# Variants of an antibody Fv against a DUF3168 domain-containing protein

The target was a DUF3168 domain-containing protein from Sphingosinicellaceae.

Target sequence: MSASLAVQQALVAALGGVPGVTGVYDGPALDAAAPYLVIGPDLMGDAGHKSGAAHEHRVAVTAWDERPGVARLKQLLGAVEAAVAGLSGEWAGHRIISARLLRQSLGNPQDGWRPGLIELRIVTEAI

Starting Fv, with VH and VL each numbered sequentially: VH: QVQLVQSGAEVKKPGASVKVSCKAFGYNFNFAAIHWVRQAPGQGLEWVGWILPAGGATNYAQKFQGRVTMTRDTSISTAYMELSRLRSDDTAVYYCAREDPELRGLDIWGQGTMVTVSS VL: DIQMTQSPSSVSASVGDRVTIACRASESVHNRLNWYQQRPGKAPQLLIYAASSLQSGVPSRFSGSGSGTDFTLTINSLQPEDFATYYCQQSQDMLFTFGGGTKLEIK

Predicted starting complex, target first:
């Protein structure tokens, strides 16, 4: 199974546990209630070892909320960051070696919806 | 089988702190939030906050901000709630409960820990 | 900050009766509404999640209905073990809230 699928499965499990999230989606979320999370886009590359079994993933997670203030969105981004930092285990034939935040930001509201973006670096190794 | 087992009853004086433990059995502790809910004698349920063991993120009811700290030790599948600067109206049974990520309900509850604060 | 209001605060009924308990949210919680039963001296137990879905092991005499802001728990043909306190709870927000409870007593 692909390393990209392993990362997807690990993120869905970790992010799905965050209280108050209405759903975790891997593509456009039609008719989702606030607040929700979207995983993607992602980029995968070789992690550059002789084994050839390691991959680096650059993954976006977007949180969407429609409250006028930013407090819930900031709390949600904090929970997502913490859940990702603890990401581990074996998924679809690959092991999570490390996961860390690259950056996060809040966007401006668009039609009453405000996005929060988290960019991640995740390293996997084939078992 | 899935269960949550809490530490024993505590008696404290006003101004002290209490730390209640909640040990999880029979499921992957990391991926389900632990909620803390208290119930004063003869009263209803009052939500205190949650901790997500994977990463340790927390969220507290405003009433408890600055007085409550929730932590966990994933190596022994145990969550903790510490409440400081205790007052007599903190006397309650304190429950831990698991939130099932699919149900979004508190499907497994600990037996409760009585905390009594008396002068 | 979503307030949950239950009514009535208590109800007296006999074994075999049908009882309804109402729960109102101060804003829409969609179907993210749960019901709990608490017998005296015991921890609460989840009865119903997602407004109308029965938790595993819950007898079919329990049912939940509603969406948005108005919800109902119905118990058909009360049994002796059903005399307890019932709570609704919203899980739409990251800050959970419970209703004030409804105590169901033997008449």
């Amino acid at each position: 199974m692909s390393a990209s699928l392993a990362v997807q499965q690990a993120l869905v499990a970790a992010l799905g546990g965050v209280p108050g999230v209405t759903g975790v989606y891997d593509g456009p979320a039609l008719d989702a209630a606030a607040p929700y999370l979207v995983i993607g886009p992602d980029l995968m590359g070789d992690a550059g070892h002789k084994s050839g079994a390691a991959h680096e993933h650059r993954v976006a997670v977007t949180a969407w909320d429609e409250r006028p203030g930013v407090a819930r969105l900031k709390q949600l981004l904090g929970a997502v960051e913490a859940a990702v930092a603890g990401l581990s285990g074996e998924w679809a034939g690959h092991r999570i070696i490390s996961a860390r935040l690259l950056r996060q930001s809040l966007g401006n509201p668009q039609d009453g919806w405000r996005p929060g973006l988290i960019e991640l670096r995740i390293v996997t190794e084939a078992i | 089988q899935v269960q949550l087992v809490q530490s024993g009853a505590e008696v404290k004086k006003p101004g002290a702190s209490v730390k209640v433990s909640c040990k999880a059995f029979g499921y992957n502790f990391n991926f389900a939030a632990i909620h803390w809910v208290r119930q004063a004698p003869g009263q209803g349920l009052e939500w205190v906050g949650w901790i997500l063991p994977a990463g340790g993120a927390t969220n507290y009811a405003q009433k408890f901000q600055g007085r409550v700290t929730m932590t966990r030790d994933t190596s022994i599948s145990t969550a903790y709630m510490e409440l400081s600067r205790l007052r007599s109206d903190d006397t309650a049974v304190y429950y831990c409960a698991r939130e099932d990520p699919e149900l979004r309900g508190l499907d497994i509850w600990g037996q409760g820990t009585m905390v009594t604060v008396s002068s | 900050d979503i307030q949950m209001t239950q009514s009535p605060s208590s109800v007296s009924a006999s074994v075999g009766d049908r009882v309804t308990i109402a729960c109102r949210a101060s804003e829409s919680v969609h179907n993210r509404l749960n019901w709990y039963q608490q017998r005296p001296g015991k921890a609460p137990q989840l009865l119903i999640y997602a407004a109308s879905s029965l938790q595993s092991g819950v007898p079919s005499r329990f049912s939940g209905s509603g969406s948005g802001t108005d919800f109902t728990l119905t118990i058909n043909s009360l049994q002796p073990e059903d005399f307890a306190t019932y709570y609704c709870q919203q899980s739409q927000d990251m800050l959970f809230t419970f209703g004030g409870g409804t105590k169901l007593e033997i008449k």

All structures and binding effects described here were predicted by computation, and none was measured.

## VL Met94Gln

VL Met94, in CDR-L3, rested against the helical target residues Gln75 and Leu76. Relative to the starting sequence, Met94Gln lowered predicted affinity sharply. The variant could not be placed reliably on the target. Glutamine is similar in length to methionine, so its polar amide was the likely problem beside a leucine.

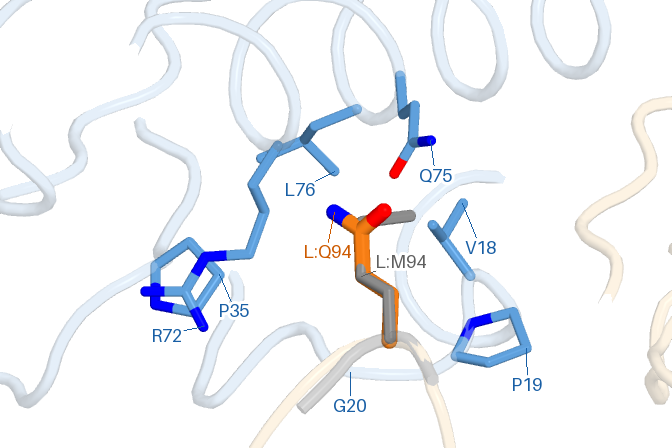
VL Met94Gln overlaid on the parent pose, with the old side chain gray, the new one orange and target residues, including Gln75 and Leu76, blue. Each close-up shows one of several predicted models, with close polar atoms joined by dashes; the text follows the consensus of the predictions, so the two can differ.

## VH Trp50Leu

VH Trp50, in CDR-H2, lay against Pro19 in a target loop. With Trp50Leu, the binder was expected to bind less avidly than the parent sequence. No dependable binding geometry emerged. Proline rings stack well on aromatic faces, and leucine probably could not replace that surface.

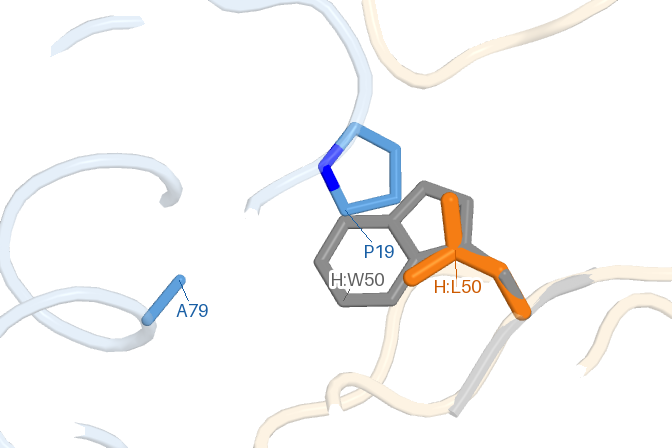
VH Trp50Leu overlaid on the parent pose, near target Pro19 and Ala79.

## VL Asp93Gln

VL Asp93, in CDR-L3, formed salt bridges with target Arg67 and Arg72. The Asp93Gln form was predicted to grip the target far less tightly than the parent sequence. Its contacts were uncertain, but a neutral amide would give up the charge pairing with these arginines, a plausible cause.

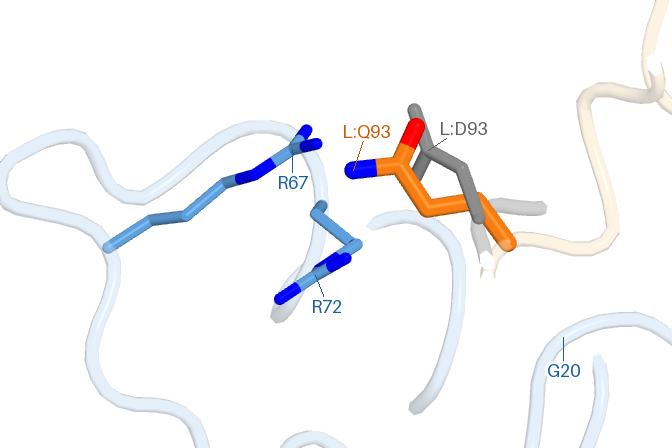
VL Asp93Gln overlaid on the parent pose, near target Arg67 and Arg72.

## VH Trp50Met

Trp50Met put a flexible thioether in place of the VH indole that touched target Pro19. The variant's computed binding fell far short of the parent sequence's. Its position on the target was unresolved. With leucine also disfavored, hydrophobicity alone seemed insufficient here.

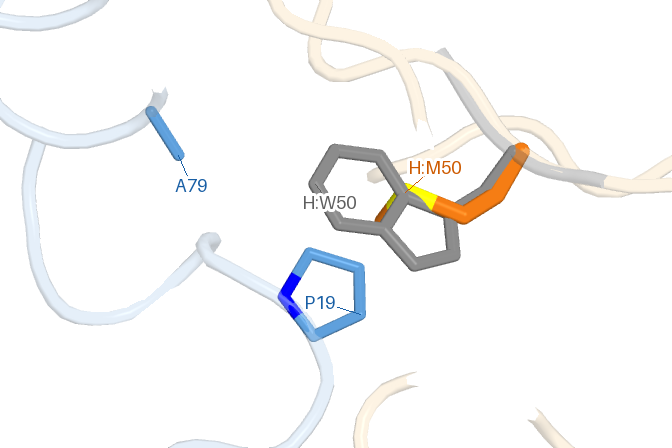
VH Trp50Met overlaid on the parent pose, near target Pro19 and Ala79.

## VH Arg104Glu

VH Arg104, in CDR-H3, hydrogen-bonded to the backbone of target Gly16, Val18 and Val21. In this binder, Arg104Glu greatly reduced predicted binding. Modelling gave no trustworthy complex. Glutamate cannot donate hydrogen bonds to backbone carbonyls, and its negative charge probably repelled their oxygens.

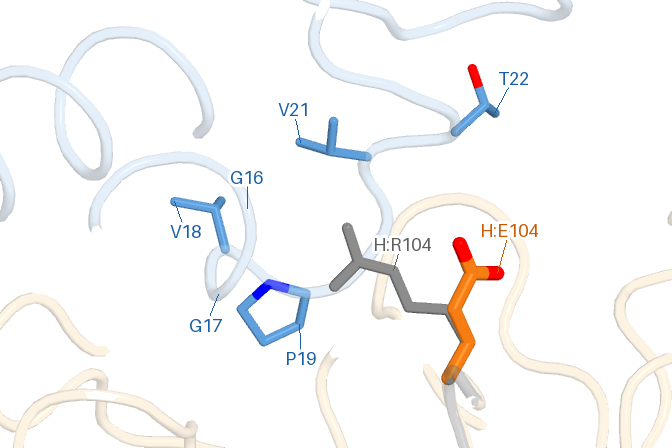
VH Arg104Glu overlaid on the parent pose, near target Gly16, Val18 and Val21.

## VL Met94Lys

Met94Lys introduced a positive charge where the VL methionine met target Gln75 and Leu76. As a result, computed affinity decreased steeply. The bound arrangement was again uncertain. As with glutamine, a polar tip seemed ill suited to this site, and nearby target Arg72 may have added repulsion.

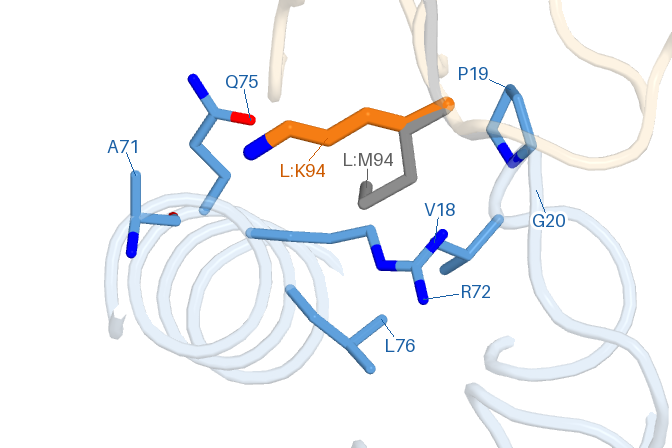
VL Met94Lys overlaid on the parent pose, near target Arg72, Gln75 and Leu76.

## VH Ala54Ile

VH Ala54, in CDR-H2, only grazed the helical target residues Ala82 and Ala83. Relative to the parent sequence, Ala54Ile raised predicted affinity greatly. Isoleucine nestled against target Ala14, Gly86 and Leu87, probably burying nonpolar surface that alanine could not reach. Elsewhere, VL Arg32 lost its hydrogen bond to the target Val21 backbone. This variant became the parent sequence.

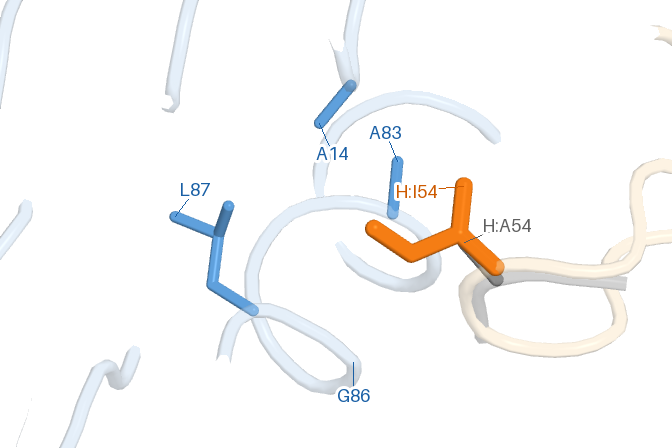
VH Ala54Ile with target Ala14, Ala83, Gly86 and Leu87.

## VH Phe31Ile

VH Phe31, in CDR-H1, contacted target Ala13, Ala14 and Trp91. The binder with Phe31Ile was expected to bind about as avidly as the parent sequence. Isoleucine only brushed target Ala13 and Gly17, so the contacts did not explain why so little changed. The mutation was not kept.

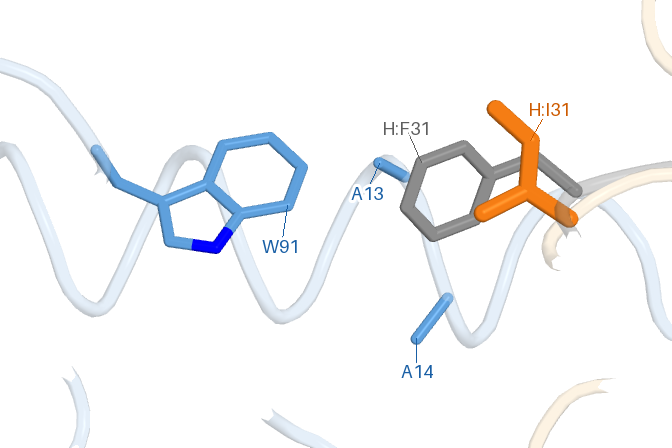
VH Phe31Ile with target Ala13, Ala14 and Trp91.

## VH Phe31Trp

Phe31Trp enlarged the VH ring facing target Ala13, Ala14 and Trp91. In predicted binding, the variant underperformed the parent sequence by a wide margin. Tryptophan touched the same residues, but VH Pro101 lost contact with target Gly17, and VL Asp93 lost its salt bridge to target Arg72. The bulkier ring may have shifted how the Fv sat.

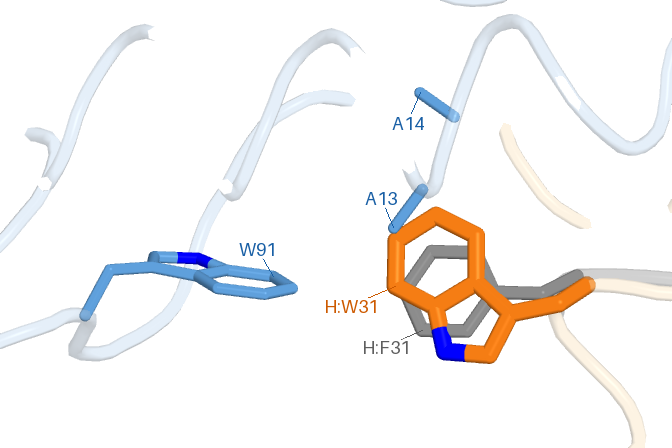
VH Phe31Trp with target Ala13, Ala14 and Trp91.

## VH Ile54Leu

VH Ile54 sat against target Ala14, Gly86 and Leu87. Exchanging it for its isomer, Ile54Leu, reduced modelled binding. Leucine retained those partners and added target Ala83, so lost contacts were not the explanation. Isoleucine's branch close to the backbone may have given a better fit.

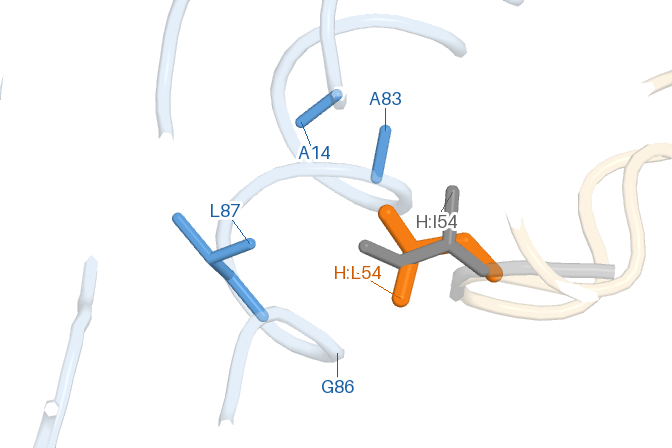
VH Ile54Leu with target Ala14, Ala83, Gly86 and Leu87.

## VH Arg104Met

Arg104Met removed the VH guanidinium that bonded to the backbone of target Gly16, Val18 and Val21. Predicted affinity decreased sharply as a result. Methionine leaned on target Thr22 and made none of those bonds. Together with glutamate, it suggested that this site needed a positively charged hydrogen-bond donor.

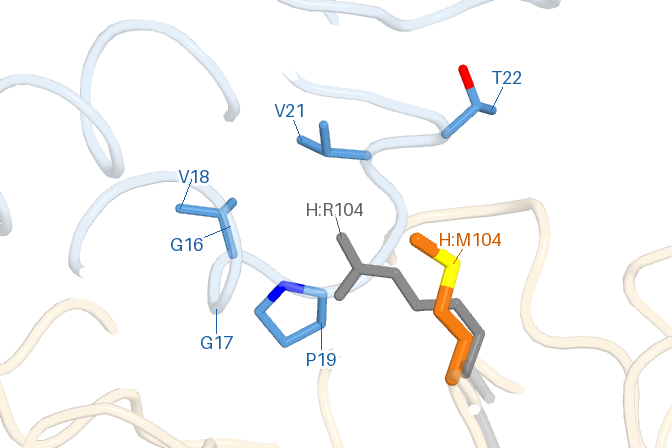
VH Arg104Met with target Gly16, Val18, Val21 and Thr22.

## VH Trp50Met, revisited

Trp50Met again replaced the VH ring beside target Pro19, now with VH Ile54 present. Relative to this parent sequence, computed affinity was much lower. Once more, no reliable pose was found. The added packing at VH position 54 apparently could not make up for the missing indole.

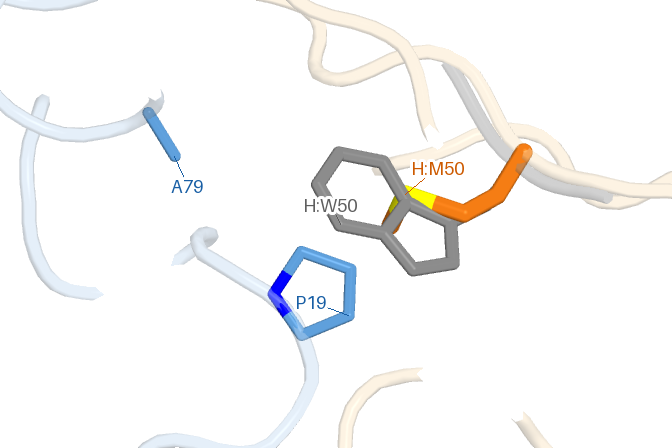
VH Trp50Met overlaid on the parent pose, beside target Pro19 and Ala79.

## VL Arg32Ile

VL Arg32, in CDR-L1, lay against target Thr22 and hydrogen-bonded to its backbone. With Arg32Ile, the binder was expected to bind more avidly than the parent sequence. Isoleucine kept the Thr22 contact without the hydrogen bond. A compact nonpolar side chain may have cost less to immobilize and strip of water than arginine. The mutation was carried forward.

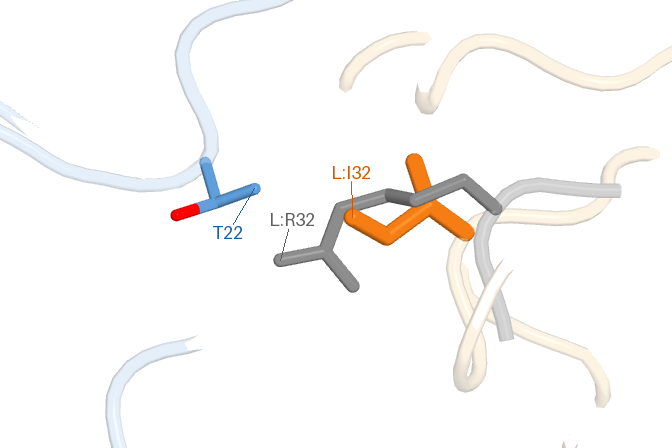
VL Arg32Ile with target Thr22.

## VH Gly55Glu

VH Gly55, in CDR-H2, made only glancing contact with target Ala82, Ala83 and Gly86. The Gly55Glu form was predicted to hold the target far less tightly than the parent sequence. Its placement was indeterminate. There may have been no room for a charged side chain against the helix, or the CDR may have needed glycine's backbone freedom.

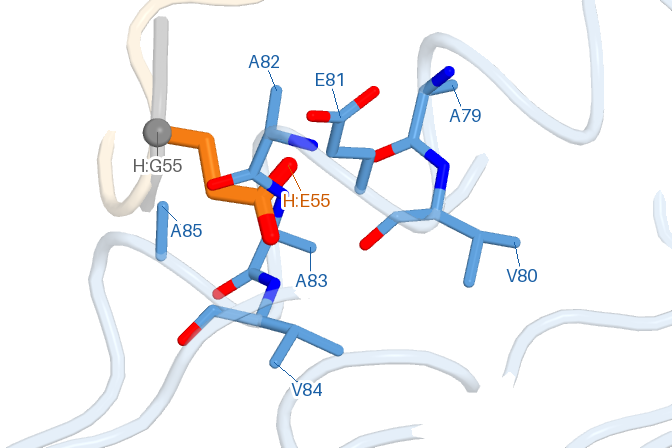
VH Gly55Glu overlaid on the parent pose, near target Ala79, Glu81, Ala82 and Ala83.

## VL His30Ile

VL His30, in CDR-L1, touched Ala33 in a target loop. The His30Ile variant's computed binding roughly paralleled that of the parent sequence. Isoleucine also touched target Ala33, suggesting that either side chain could supply this contact. Histidine was retained.

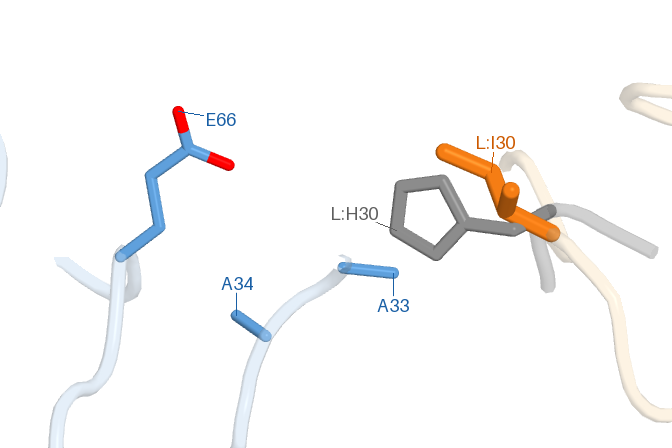
VL His30Ile with target Ala33, Ala34 and Glu66.

## VH Arg104Lys

VH Arg104 still hydrogen-bonded to the backbone of target Gly16, Val18 and Val21. In this binder, Arg104Lys boosted predicted binding. Lysine preserved those bonds, although VH Pro101 lost contact with target Gly17. The contacts alone did not explain the gain, but the compact ammonium group may have fitted better among the carbonyls. The mutation was kept.

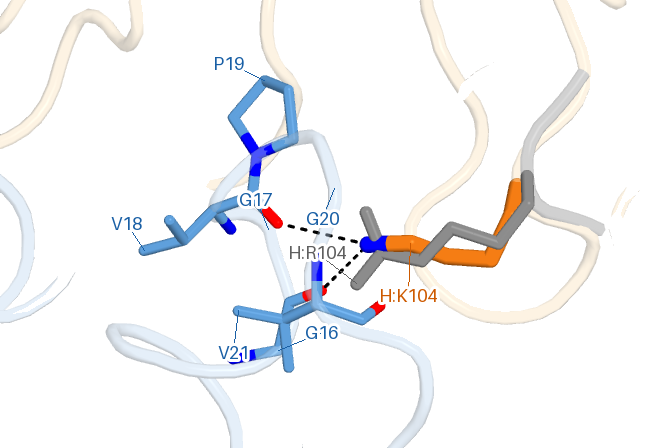
VH Arg104Lys with target Gly16, Val18 and Val21.

## The resulting Fv and what the target favored

The best design combined VH Ala54Ile, VL Arg32Ile and VH Arg104Lys, and was predicted to bind far better than the starting Fv.

Final sequence: VH: QVQLVQSGAEVKKPGASVKVSCKAFGYNFNFAAIHWVRQAPGQGLEWVGWILPIGGATNYAQKFQGRVTMTRDTSISTAYMELSRLRSDDTAVYYCAREDPELKGLDIWGQGTMVTVSS VL: DIQMTQSPSSVSASVGDRVTIACRASESVHNILNWYQQRPGKAPQLLIYAASSLQSGVPSRFSGSGSGTDFTLTINSLQPEDFATYYCQQSQDMLFTFGGGTKLEIK

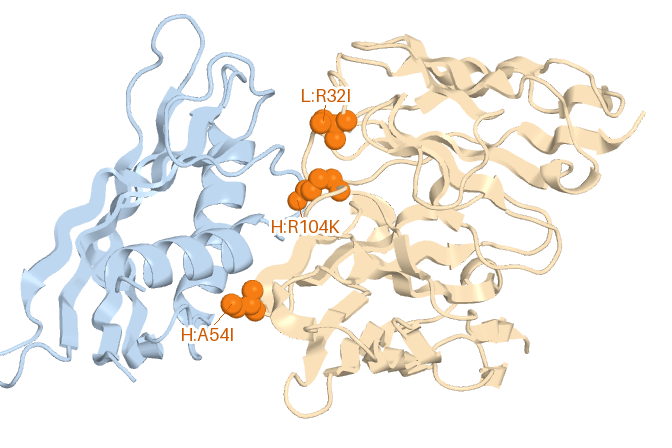
The whole final complex, with the target pale blue, the binder pale orange and side chains that differ from the start as orange spheres.

The final complex was modelled with confidence and centered on the target segment from Gly16 to Thr22. There the predictions favored tryptophan at VH 50 against target Pro19, which VH Ala33, VH Glu99 and VL Phe96 also touched. They favored a positive hydrogen-bond donor at VH 104, with lysine ahead of arginine, and isoleucine over arginine at VL 32.

Along the target helices, the predictions preferred isoleucine to leucine or alanine at VH 54, glycine to glutamate at VH 55, and nonpolar methionine at VL 94. Aspartate was strongly preferred to glutamine at VL 93 in the starting Fv, although its salt bridges were absent from the final model, where VL Glu27 paired with target Arg67. VH 31 and VL 30 both tolerated isoleucine.

The changes to avoid, on these predictions, were aliphatic replacements at VH 50, neutral or acidic residues at VH 104, polar or charged ones at VL 94, and extra bulk at VH 31 or VH 55.